# Substitutions in a minibinder against Csl4

The target is exosome complex component Csl4 from Schizosaccharomyces pombe.

Target sequence: MNLVLPGQVVARGAPNGEGTVKRGDYIISTRTGIFDPEKNSVTYPRKVEETAVLPNVGSIVLARVSRINARQATVNISVVDDVCTKDEFQGVIHVQDIRATEKNKVKVQNSFRPGDIVRALVISLGDGSSYFLTTARNDLGVIFAQSSETGEQMFPVDYQHMQTKSGYTEMRKCAKPILDE

Starting binder sequence: SSIFKELLRALSSYFKGISPEELKGMNWEEIFENADPSAMNPKEKFIYELMQFFGSVLEEEEEEEQ

Structure prediction before any mutation:
């Protein structure tokens, strides 16, 4: 399987095809897709239009944190109930919905940062512009984060701390994955 | 249901034509070493980071079995 990502060098010394560019002697992918060495092309594997999926109360979503303030985190939802959707939907996690316990000690800035990917539950269809979400369950919260200091991927070390492999630690409201296999 | 199966289904829904078993069998470390995240649009970056998380879950699972 010849899956390639943007920026990846896929060939040298030949004309580029669809989804690639030539920079100097290198052929570089400009998109995510399947590389065809016969044509030096990268084609997107997505096929014709999928069924639209909308968030509903009770949906599990994956979303990227776009911004935070003292009261809430605003997120962009890209996965709804295991389907990567064409459209993004806006969501909000209010500070009282971050954790189930010790709500008066929760700080949004110690729970989420812009760029994080969060697993959350839709609790309300919201106000017409944003779905309201919660992470007040052990299996909900940050699933992907990068250190603001090093850029490295962080891994949870407990329910509110993540750490790089180099040992740098930051606070997050972590999701504890459950593996059933 | 497990987050691992949820990630597999989400990635499979994005990468039509690549089965969950093929995704599990990929050399994720090599794929990430050759990528340039600065060249990605927001959707591509989101998927890339889900793939990084998925790869780390596979790696952690293997270490626990040893």
């Amino acid at each position: 399987m010849n899956l390639v990502l943007p920026g990846q060098v896929v060939a040298r010394g030949a004309p580029n095809g669809e989804g690639t560019v030539k920079r100097g002697d290198y052929i570089i992918s400009t998109r995510t897709g399947i590389f065809d060495p016969e044509k030096n092309s990268v084609t997107y594997p997505r096929k014709v239009e999928e069924t639209a999926v909308l968030p509903n109360v009770g949906s599990i979503v994956l979303a990227r944190v776009s911004r935070i303030n003292a009261r809430q985190a605003t997120v962009n939802i890209s996965v709804v109930d295991d389907v990567c959707t064409k459209d993004e939907f806006q969501g909000v996690i209010h500070v009282q919905d971050i954790r189930a316990t010790e709500k008066n000690k929760v700080k949004v800035q110690n729970s989420f940062r812009p760029g994080d990917i969060v697993r959350a539950l839709v609790i309300s269809l919201g106000d017409g512009s944003s779905y309201f979400l919660t992470t007040a369950r052990n299996d909900l919260g940050v699933i992907f984060a990068q250190s603001s200091e090093t850029g490295e991927q962080m891994f949870p070390v407990d329910y509110q701390h993540m750490q790089t492999k180099s040992g740098y630690t930051e606070m997050r409201k972590c999701a504890k994955p459950i593996l059933d296999e | 249901s497990s987050i691992f199966k949820e990630l597999l289904r989400a990635l499979s829904s994005y990468f039509k034509g690549i089965s969950p078993e093929e995704l599990k069998g990929m050399n994720w470390e090599e794929i990430f070493e050759n990528a340039d995240p600065s060249a990605m649009n927001p959707k591509e970056k989101f998927i890339y980071e889900l793939m990084q998380f998925f790869g780390s879950v596979l790696e952690e699972e293997e270490e626990e079995e040893q």

All structures and outcomes described here are computed predictions, untested by experiment.

## 1. p.Ser2Met/p.Ile31Tyr/p.Phe46Ser/p.Met51Phe

The starting design is the current lead. Its Phe46 nestles among target Leu62, Ala63, Arg64, Ser78, Val79 and Ile117. Binder Ile31 and Met51 rest on target Leu5, and binder Ser2 grazes target Ile178.

The mutant is strongly disfavored by the calculation. The binder shifts, its Ser46 keeps only a hydrogen bond to target Arg64, and its Phe51 finds no steady partner. Uncovering a largely nonpolar patch probably contributes, though no substitution is isolated.

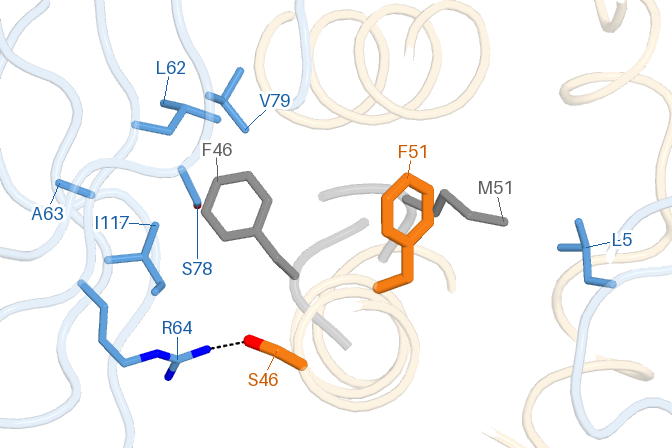
Binder p.Phe46Ser/p.Met51Phe near target Leu5, Leu62, Arg64 and Ile117, with old side chains gray, new ones orange and target residues blue. Each close-up shows one of several predicted models, with close polar atoms joined by dashes; the text goes by what most predictions agree on, which may be fewer bonds.

## 2. p.Glu6Leu/p.Ala10Ile/p.Lys45Glu/p.Glu49Asn

Binder Glu6 forms a salt bridge with target Arg119 but lies near the like-charged target Asp82. Binder Ala10 touches target Val79 and Asp82. Target Arg64 pairs with binder Glu49 and brushes binder Lys45.

The score is about level, so the current lead stays. Binder Glu45 takes over the bridge to target Arg64, while binder Leu6 sheds both an attraction and a repulsion. These exchanges may cancel.

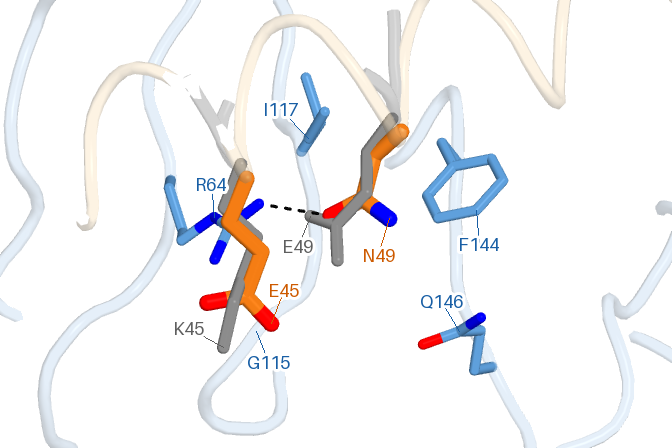
Binder p.Glu49Asn/p.Lys45Glu beside target Arg64, Ile117 and Phe144.

## 3. p.Ala10Val/p.Lys16Pro

Binder Ala10, in helix 1, meets target Val79 and Asp82. In the following loop, binder Lys16 touches target Lys47 and pairs with target Glu50.

The calculation has no clear preference, and neither substitution is kept. In a shifted pose, binder Val10 retains both neighbors, while Pro16 gives up the salt bridge, which therefore seems dispensable.

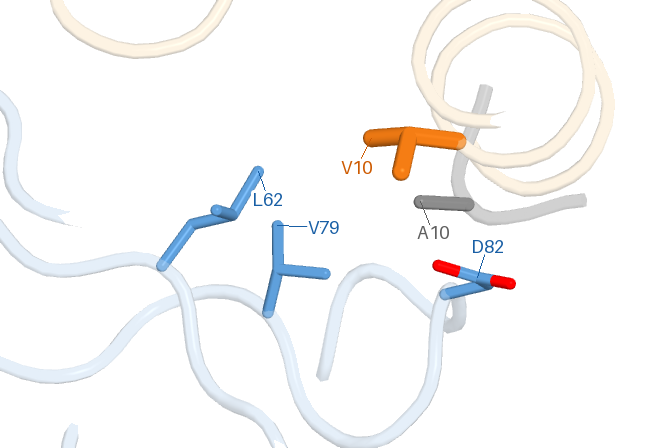
Binder p.Ala10Val with target Leu62, Val79 and Asp82.

## 4. p.Ser2Tyr/p.Arg9Lys

Binder Ser2 hardly reaches target Ile178, whereas binder Arg9 forms a salt bridge with target Asp82.

This mutant is inferior by the score. Binder Tyr2 spreads over target Arg119, Asp139, Pro177 and Ile178, but binder Lys9 loses the bridge despite keeping its charge. Arginine's longer reach may matter more than the added contacts.

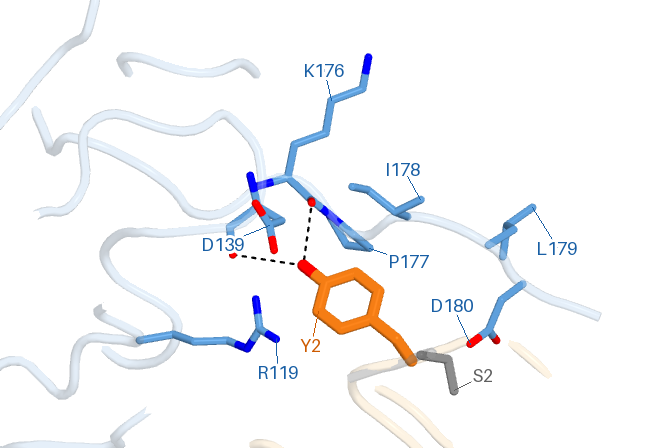
Binder p.Ser2Tyr among target Arg119, Asp139, Pro177 and Ile178.

## 5. p.Ser2Gly/p.Glu6Leu/p.Lys16Pro/p.Phe53Ala

Binder Ser2 skims target Ile178, and binder Glu6 and Lys16 pair with target Arg119 and Glu50, respectively. In helix 4, binder Phe53 leans on target Ile143.

The combination is disfavored by the calculation. The pose moves, binder Leu6 reaches target Leu62, and binder Ala53 falls short of target Ile143. That lost packing may contribute, as may glycine's tendency to loosen a helix.

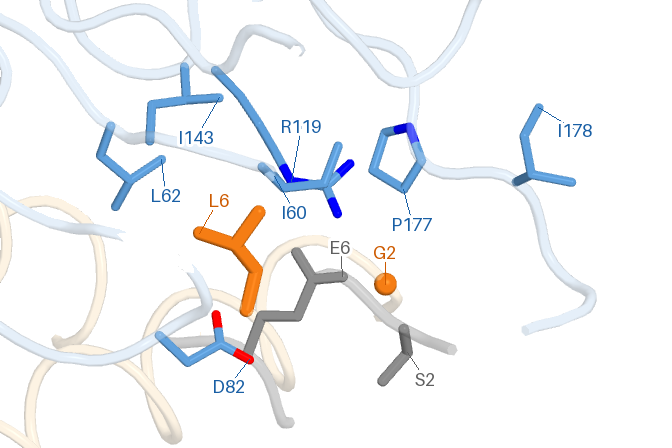
Binder p.Glu6Leu/p.Ser2Gly near target Leu62, Arg119, Pro177 and Ile178.

## 6. p.Ile3Leu/p.Lys16Gly/p.Lys45Arg/p.Phe53Tyr

Binder Ile3 lies against target Arg119 and Pro177. Binder Lys16 pairs with target Glu50, binder Lys45 brushes target Arg64, and binder Phe53 meets target Ile143.

By the score, the mutant is inferior. The binder repositions, its Leu3 and Gly16 making only glancing contact. Binder Tyr53 still touches target Ile143, and binder Arg45 hydrogen-bonds to target Gln146. Looser packing at both ends of helix 1 is one possible cause.

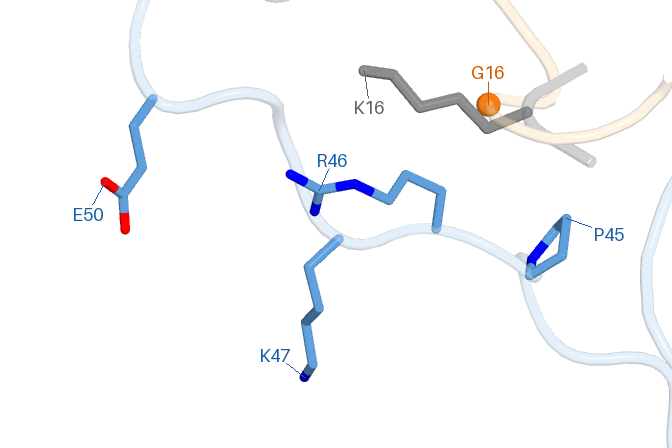
Binder p.Lys16Gly beside target Arg46, Lys47 and Glu50.

## 7. p.Asp36His/p.Phe46Met

Binder Asp36, in a loop, shares a backbone hydrogen bond with target Pro6. Binder Phe46 covers the patch around target Leu62 and Ile117.

The pair is far inferior by the score. Binder His36 preserves the backbone bond and adds packing, but Met46 touches only target Ser78 and Ile117. Together with mutant 1, this suggests that the patch needs a broad aromatic ring, which a flexible nonpolar chain cannot replace.

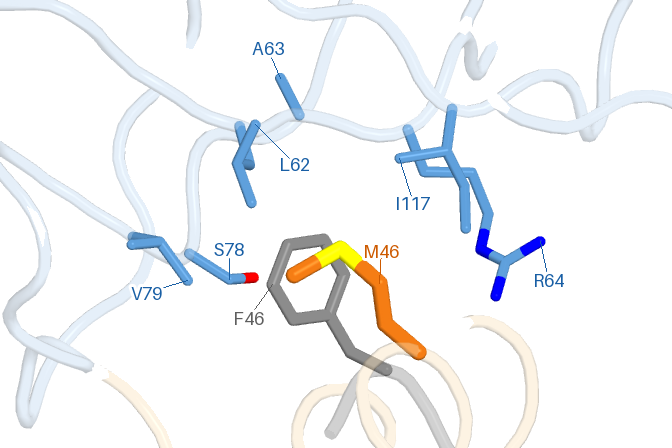
Binder p.Phe46Met against target Leu62, Arg64, Ser78 and Ile117.

## 8. p.Tyr14Glu/p.Glu49Ile

Binder Tyr14 rests on target Tyr44 and Cys84. Binder Glu49 pairs with target Arg64 and touches target Phe144.

These substitutions are disfavored by the calculation. Binder Glu14 keeps its neighbors and hydrogen-bonds to target Tyr44, while binder Ile49 contacts target Ile117 and Phe144. Unlike in mutant 2, no acid at binder position 45 replaces the broken bridge, which may hurt alongside the lost ring.

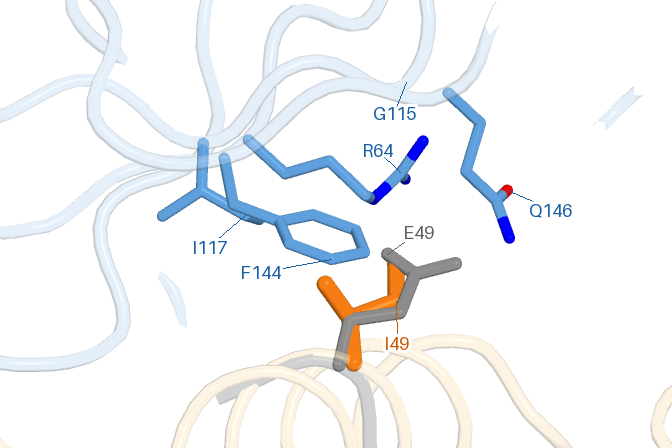
Binder p.Glu49Ile with target Arg64, Ile117 and Phe144.

## 9. p.Arg9Asn/p.Gln52Ser

Binder Arg9 offsets the charge of target Asp82, and binder Gln52 lies along target Phe144.

The result is inferior by the score. Binder Asn9 still touches target Asp82 but cannot form a salt bridge. Binder Ser52 trades its packing for a hydrogen bond to target Gln153. As in mutant 4, removing Arg9 from the binder is a plausible cost.

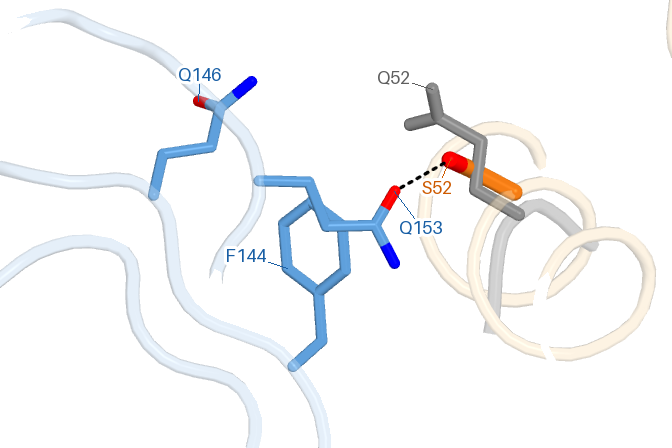
Binder p.Gln52Ser near target Phe144, Gln146 and Gln153.

## 10. p.Phe15Tyr/p.Tyr48Phe

Binder Phe15 extends from a loop onto target Leu3 and Thr32, while binder Tyr48 grazes target Leu5.

The exchange is disfavored by the calculation. In an altered pose, binder Tyr15 leaves target Leu3 and hydrogen-bonds to target Thr32, and binder Phe48 settles on target Leu5 and Pro6. The added hydroxyl may draw the ring at position 15 off a useful nonpolar contact.

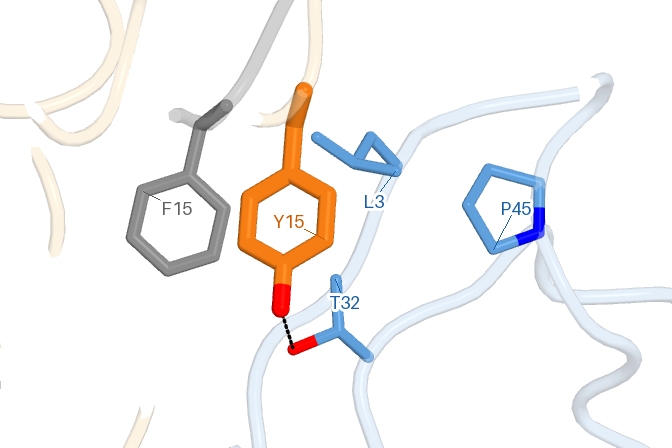
Binder p.Phe15Tyr with target Leu3, Thr32 and Pro45, the old binder overlaid on the new pose.

## 11. p.Ser2Glu/p.Phe53Ser

Binder Ser2 lightly contacts target Ile178, and binder Phe53 presses against target Ile143.

The mutant proves inferior by the score. The pose changes, binder Glu2 has no lasting partner, and binder Ser53 hydrogen-bonds to target Gln153. Like alanine, serine seems too short to cover target Ile143.

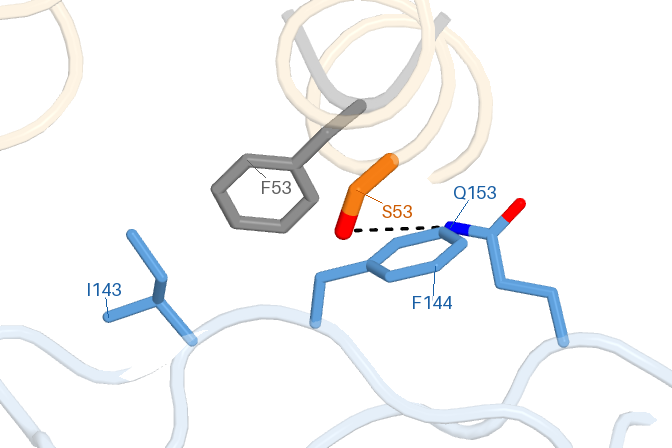
Binder p.Phe53Ser with target Ile143, Phe144 and Gln153, the old binder overlaid on the new pose.

## 12. p.Ser1His/p.Ala35Asn

Binder Ser1 just reaches target Asp180, and binder Ala35, in a loop, sits on target Leu5.

This pair is disfavored by the calculation. Binder His1 stays peripheral and Asn35 keeps the old partner, so the contacts offer no clear explanation. A polar amide may simply suit the target's leucine less well than a methyl group does.

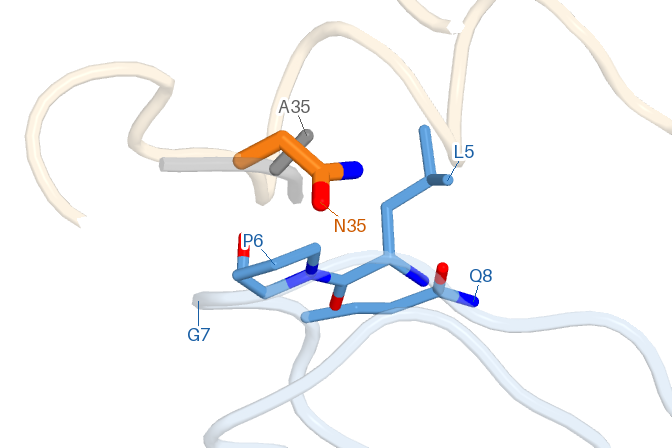
Binder p.Ala35Asn beside target Leu5, Pro6, Gly7 and Gln8.

## 13. p.Leu7Arg/p.Ser13Arg/p.Met26Val/p.Ala35Ile

Binder Leu7 skims target Leu62, and binder Ser13 hydrogen-bonds to the backbone of target Cys84. Binder Met26 covers target Met1 and Leu3, and binder Ala35 meets target Leu5.

The set is heavily disfavored by the calculation. The binder cannot be placed reliably, so its new contacts are unknown. One guess is that a charge replacing Leu7 disturbs the binder's own packing.

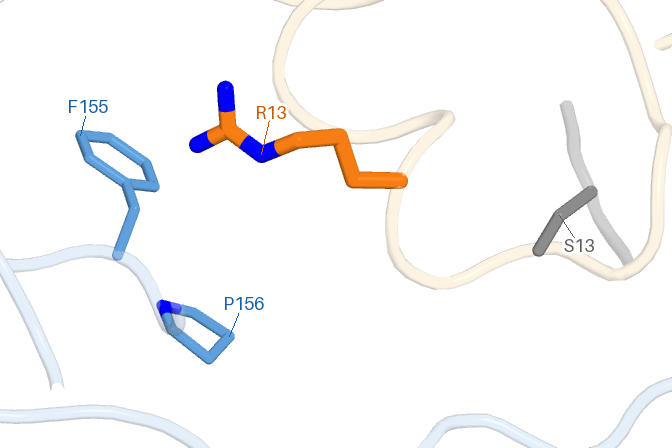
Binder p.Ser13Arg with target Phe155 and Pro156, the old binder overlaid on the new pose.

## 14. p.Ile31Val/p.Lys43Arg/p.Phe53Ala/p.Ser56Val

Binder Ile31, Phe53 and Ser56 touch target Leu5, Ile143 and Phe155, respectively. Binder Lys43 hydrogen-bonds to the backbone of target Thr85.

Against the current lead, this mutant is inferior by the score. Binder Val31, Arg43 and Val56 preserve those contacts, but Ala53 touches target Phe144 in place of Ile143. A short side chain at binder position 53 is again a suspect.

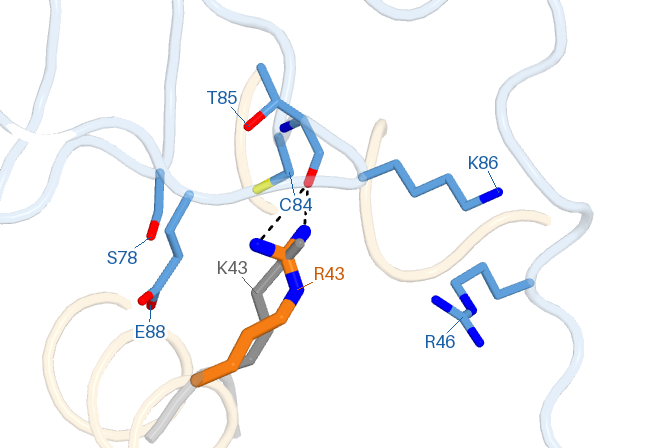
Binder p.Lys43Arg near target Cys84, Thr85 and Lys86.

## 15. p.Gly25Ser/p.Val57Leu

Binder Gly25, in helix 2, has no stable contact with the target. Binder Val57, in helix 4, touches target Leu179.

The mutant is favored by the calculation and becomes the current lead. Neither new residue holds a target contact, so the interface does not explain the gain. Serine and leucine generally suit helices better than glycine and valine, respectively, and may steady the fold.

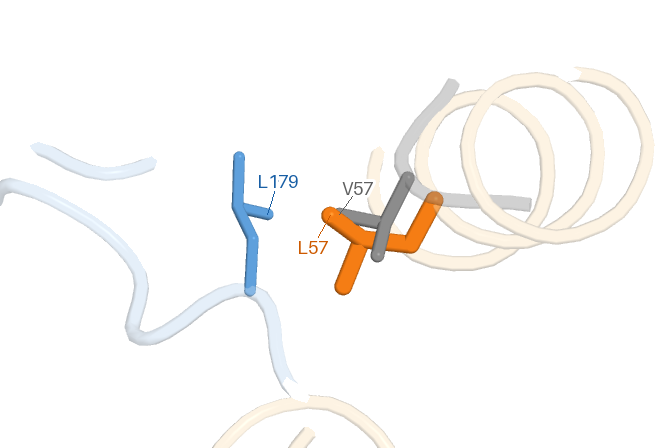
Binder p.Val57Leu with target Leu179.

## 16. p.Ala39Met/p.Lys45Arg

In the current lead, loop residue Ala39 touches target Pro6, while binder Lys45 has no steady target partner.

The pair is superior by the score, and both substitutions carry forward. Binder Met39 stretches across target Pro6, Gly7 and Thr30, whereas binder Arg45 only brushes target Arg64 and Gln146. Methionine's wider packing is a plausible reason, though neither substitution is tested alone.

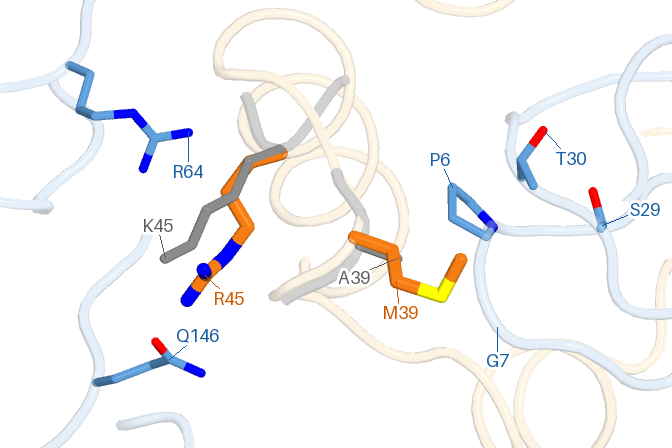
Binder p.Ala39Met/p.Lys45Arg near target Pro6, Gly7, Thr30, Arg64 and Gln146.

## 17. p.Ser13Asn/p.Lys16Pro/p.Glu33Lys/p.Phe53Arg

In the current lead, Ser13 and Lys16 hydrogen-bond to the target backbone at Cys84 and Pro45, respectively. Binder Glu33 makes no lasting target contact, and binder Phe53 rests on target Ile143.

Slightly favored by the calculation, this mutant becomes the current lead. Binder Asn13 bonds to the backbone of target Asp82, and binder Pro16 lies against target Pro45. Binder Arg53 both touches target Ile143 and hydrogen-bonds to its backbone. Arginine's long stem and polar tip may suit this site, but the small gain belongs to the whole set.

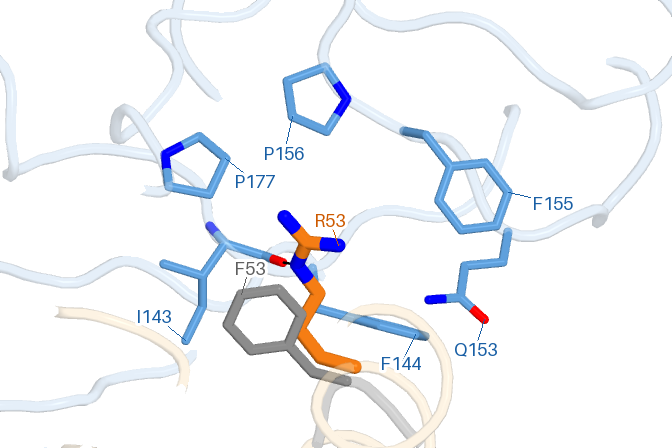
Binder p.Phe53Arg among target Ile143, Phe144, Gln153 and Phe155.

## 18. p.Ile3Glu/p.Glu6Leu

Binder Ile3 and Glu6 both contact target Arg119, the glutamate forming a salt bridge.

By the score, the mutant is far inferior. Binder Glu3 moves against target Ile143, and binder Leu6 meets target Leu62 and Arg119. Because p.Glu6Leu is tolerated in mutant 2, placing a charge at position 3 beside a nonpolar surface is the likelier problem.

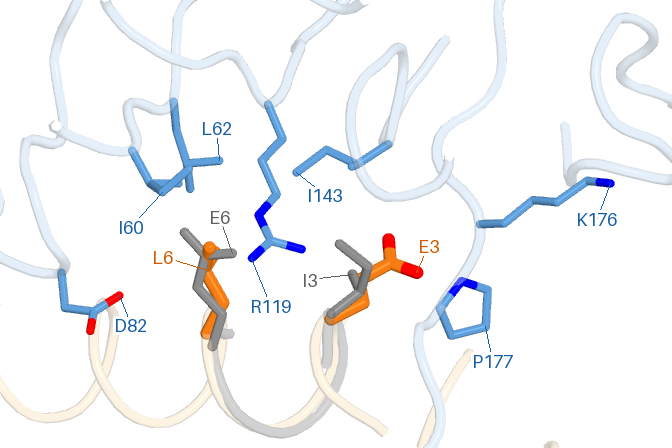
Binder p.Glu6Leu/p.Ile3Glu near target Leu62, Arg119 and Ile143.

## 19. p.Glu6Leu/p.Ala10Val

Binder Glu6 pairs with target Arg119 and sits close to target Asp82, which binder Ala10 touches.

The mutant is neither clearly favored nor disfavored, and the current lead stays. Binder Leu6 reaches target Leu62, and binder Val10 adds target Val79. Nonpolar packing and relief of repulsion may balance the lost salt bridge.

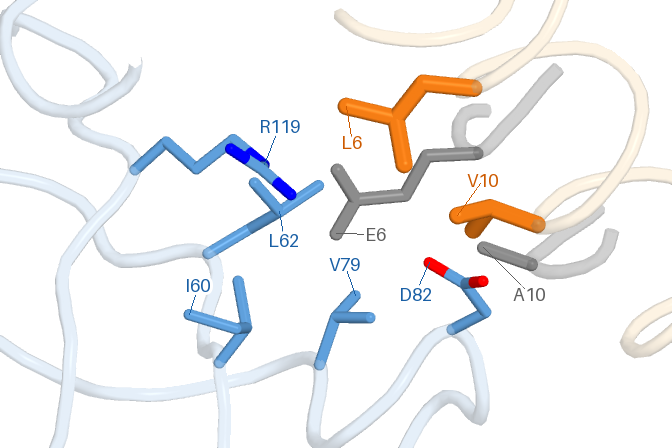
Binder p.Glu6Leu/p.Ala10Val beside target Leu62, Val79, Asp82 and Arg119.

## The final design and what Csl4 wants

The best design is mutant 17, which carries p.Ser13Asn/p.Lys16Pro/p.Gly25Ser/p.Glu33Lys/p.Ala39Met/p.Lys45Arg/p.Phe53Arg/p.Val57Leu. It is far superior to the start by the score, and its interface is predicted with moderate confidence.

Final binder sequence: SSIFKELLRALSNYFPGISPEELKSMNWEEIFKNADPSMMNPKERFIYELMQRFGSLLEEEEEEEQ

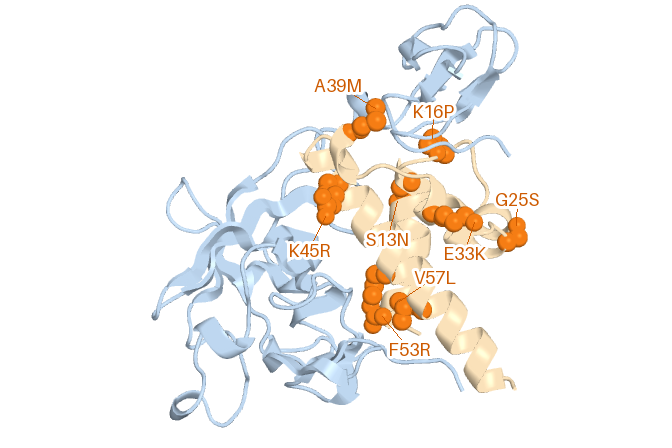
The final complex, with the target pale blue, the binder pale orange and side chains that differ from the start as orange spheres.

Every mutant combines substitutions, so preferences at single positions are inferences. In binder helix 4, the predictions favor an aromatic Phe46 on the patch around target Leu62 and Ile117, with binder Leu50 alongside and an acid within reach of target Arg64. Binder position 53 appears to need enough length to reach target Ile143. Phenylalanine and arginine serve, although tyrosine also reaches it and occurs only in a disfavored mutant.

Along the target's Leu3, Leu5 and Pro6, the predictions favor nonpolar cover from binder Phe15, Ile31, Ala35, Met39 and Met51. In helix 1, they favor binder Ile3 against target Arg119 and binder Arg9 paired with target Asp82, while binder positions 6 and 10 tolerate branched nonpolar residues. Residues that suit a helix may help even without touching the target.

The predictions argue against replacing the ring at binder position 46, putting small residues at 53, breaking the salt bridge at 9, or adding charge at 3 or 7. Extra contacts or hydrogen bonds do not by themselves promise stronger predicted binding, especially when they cost existing packing.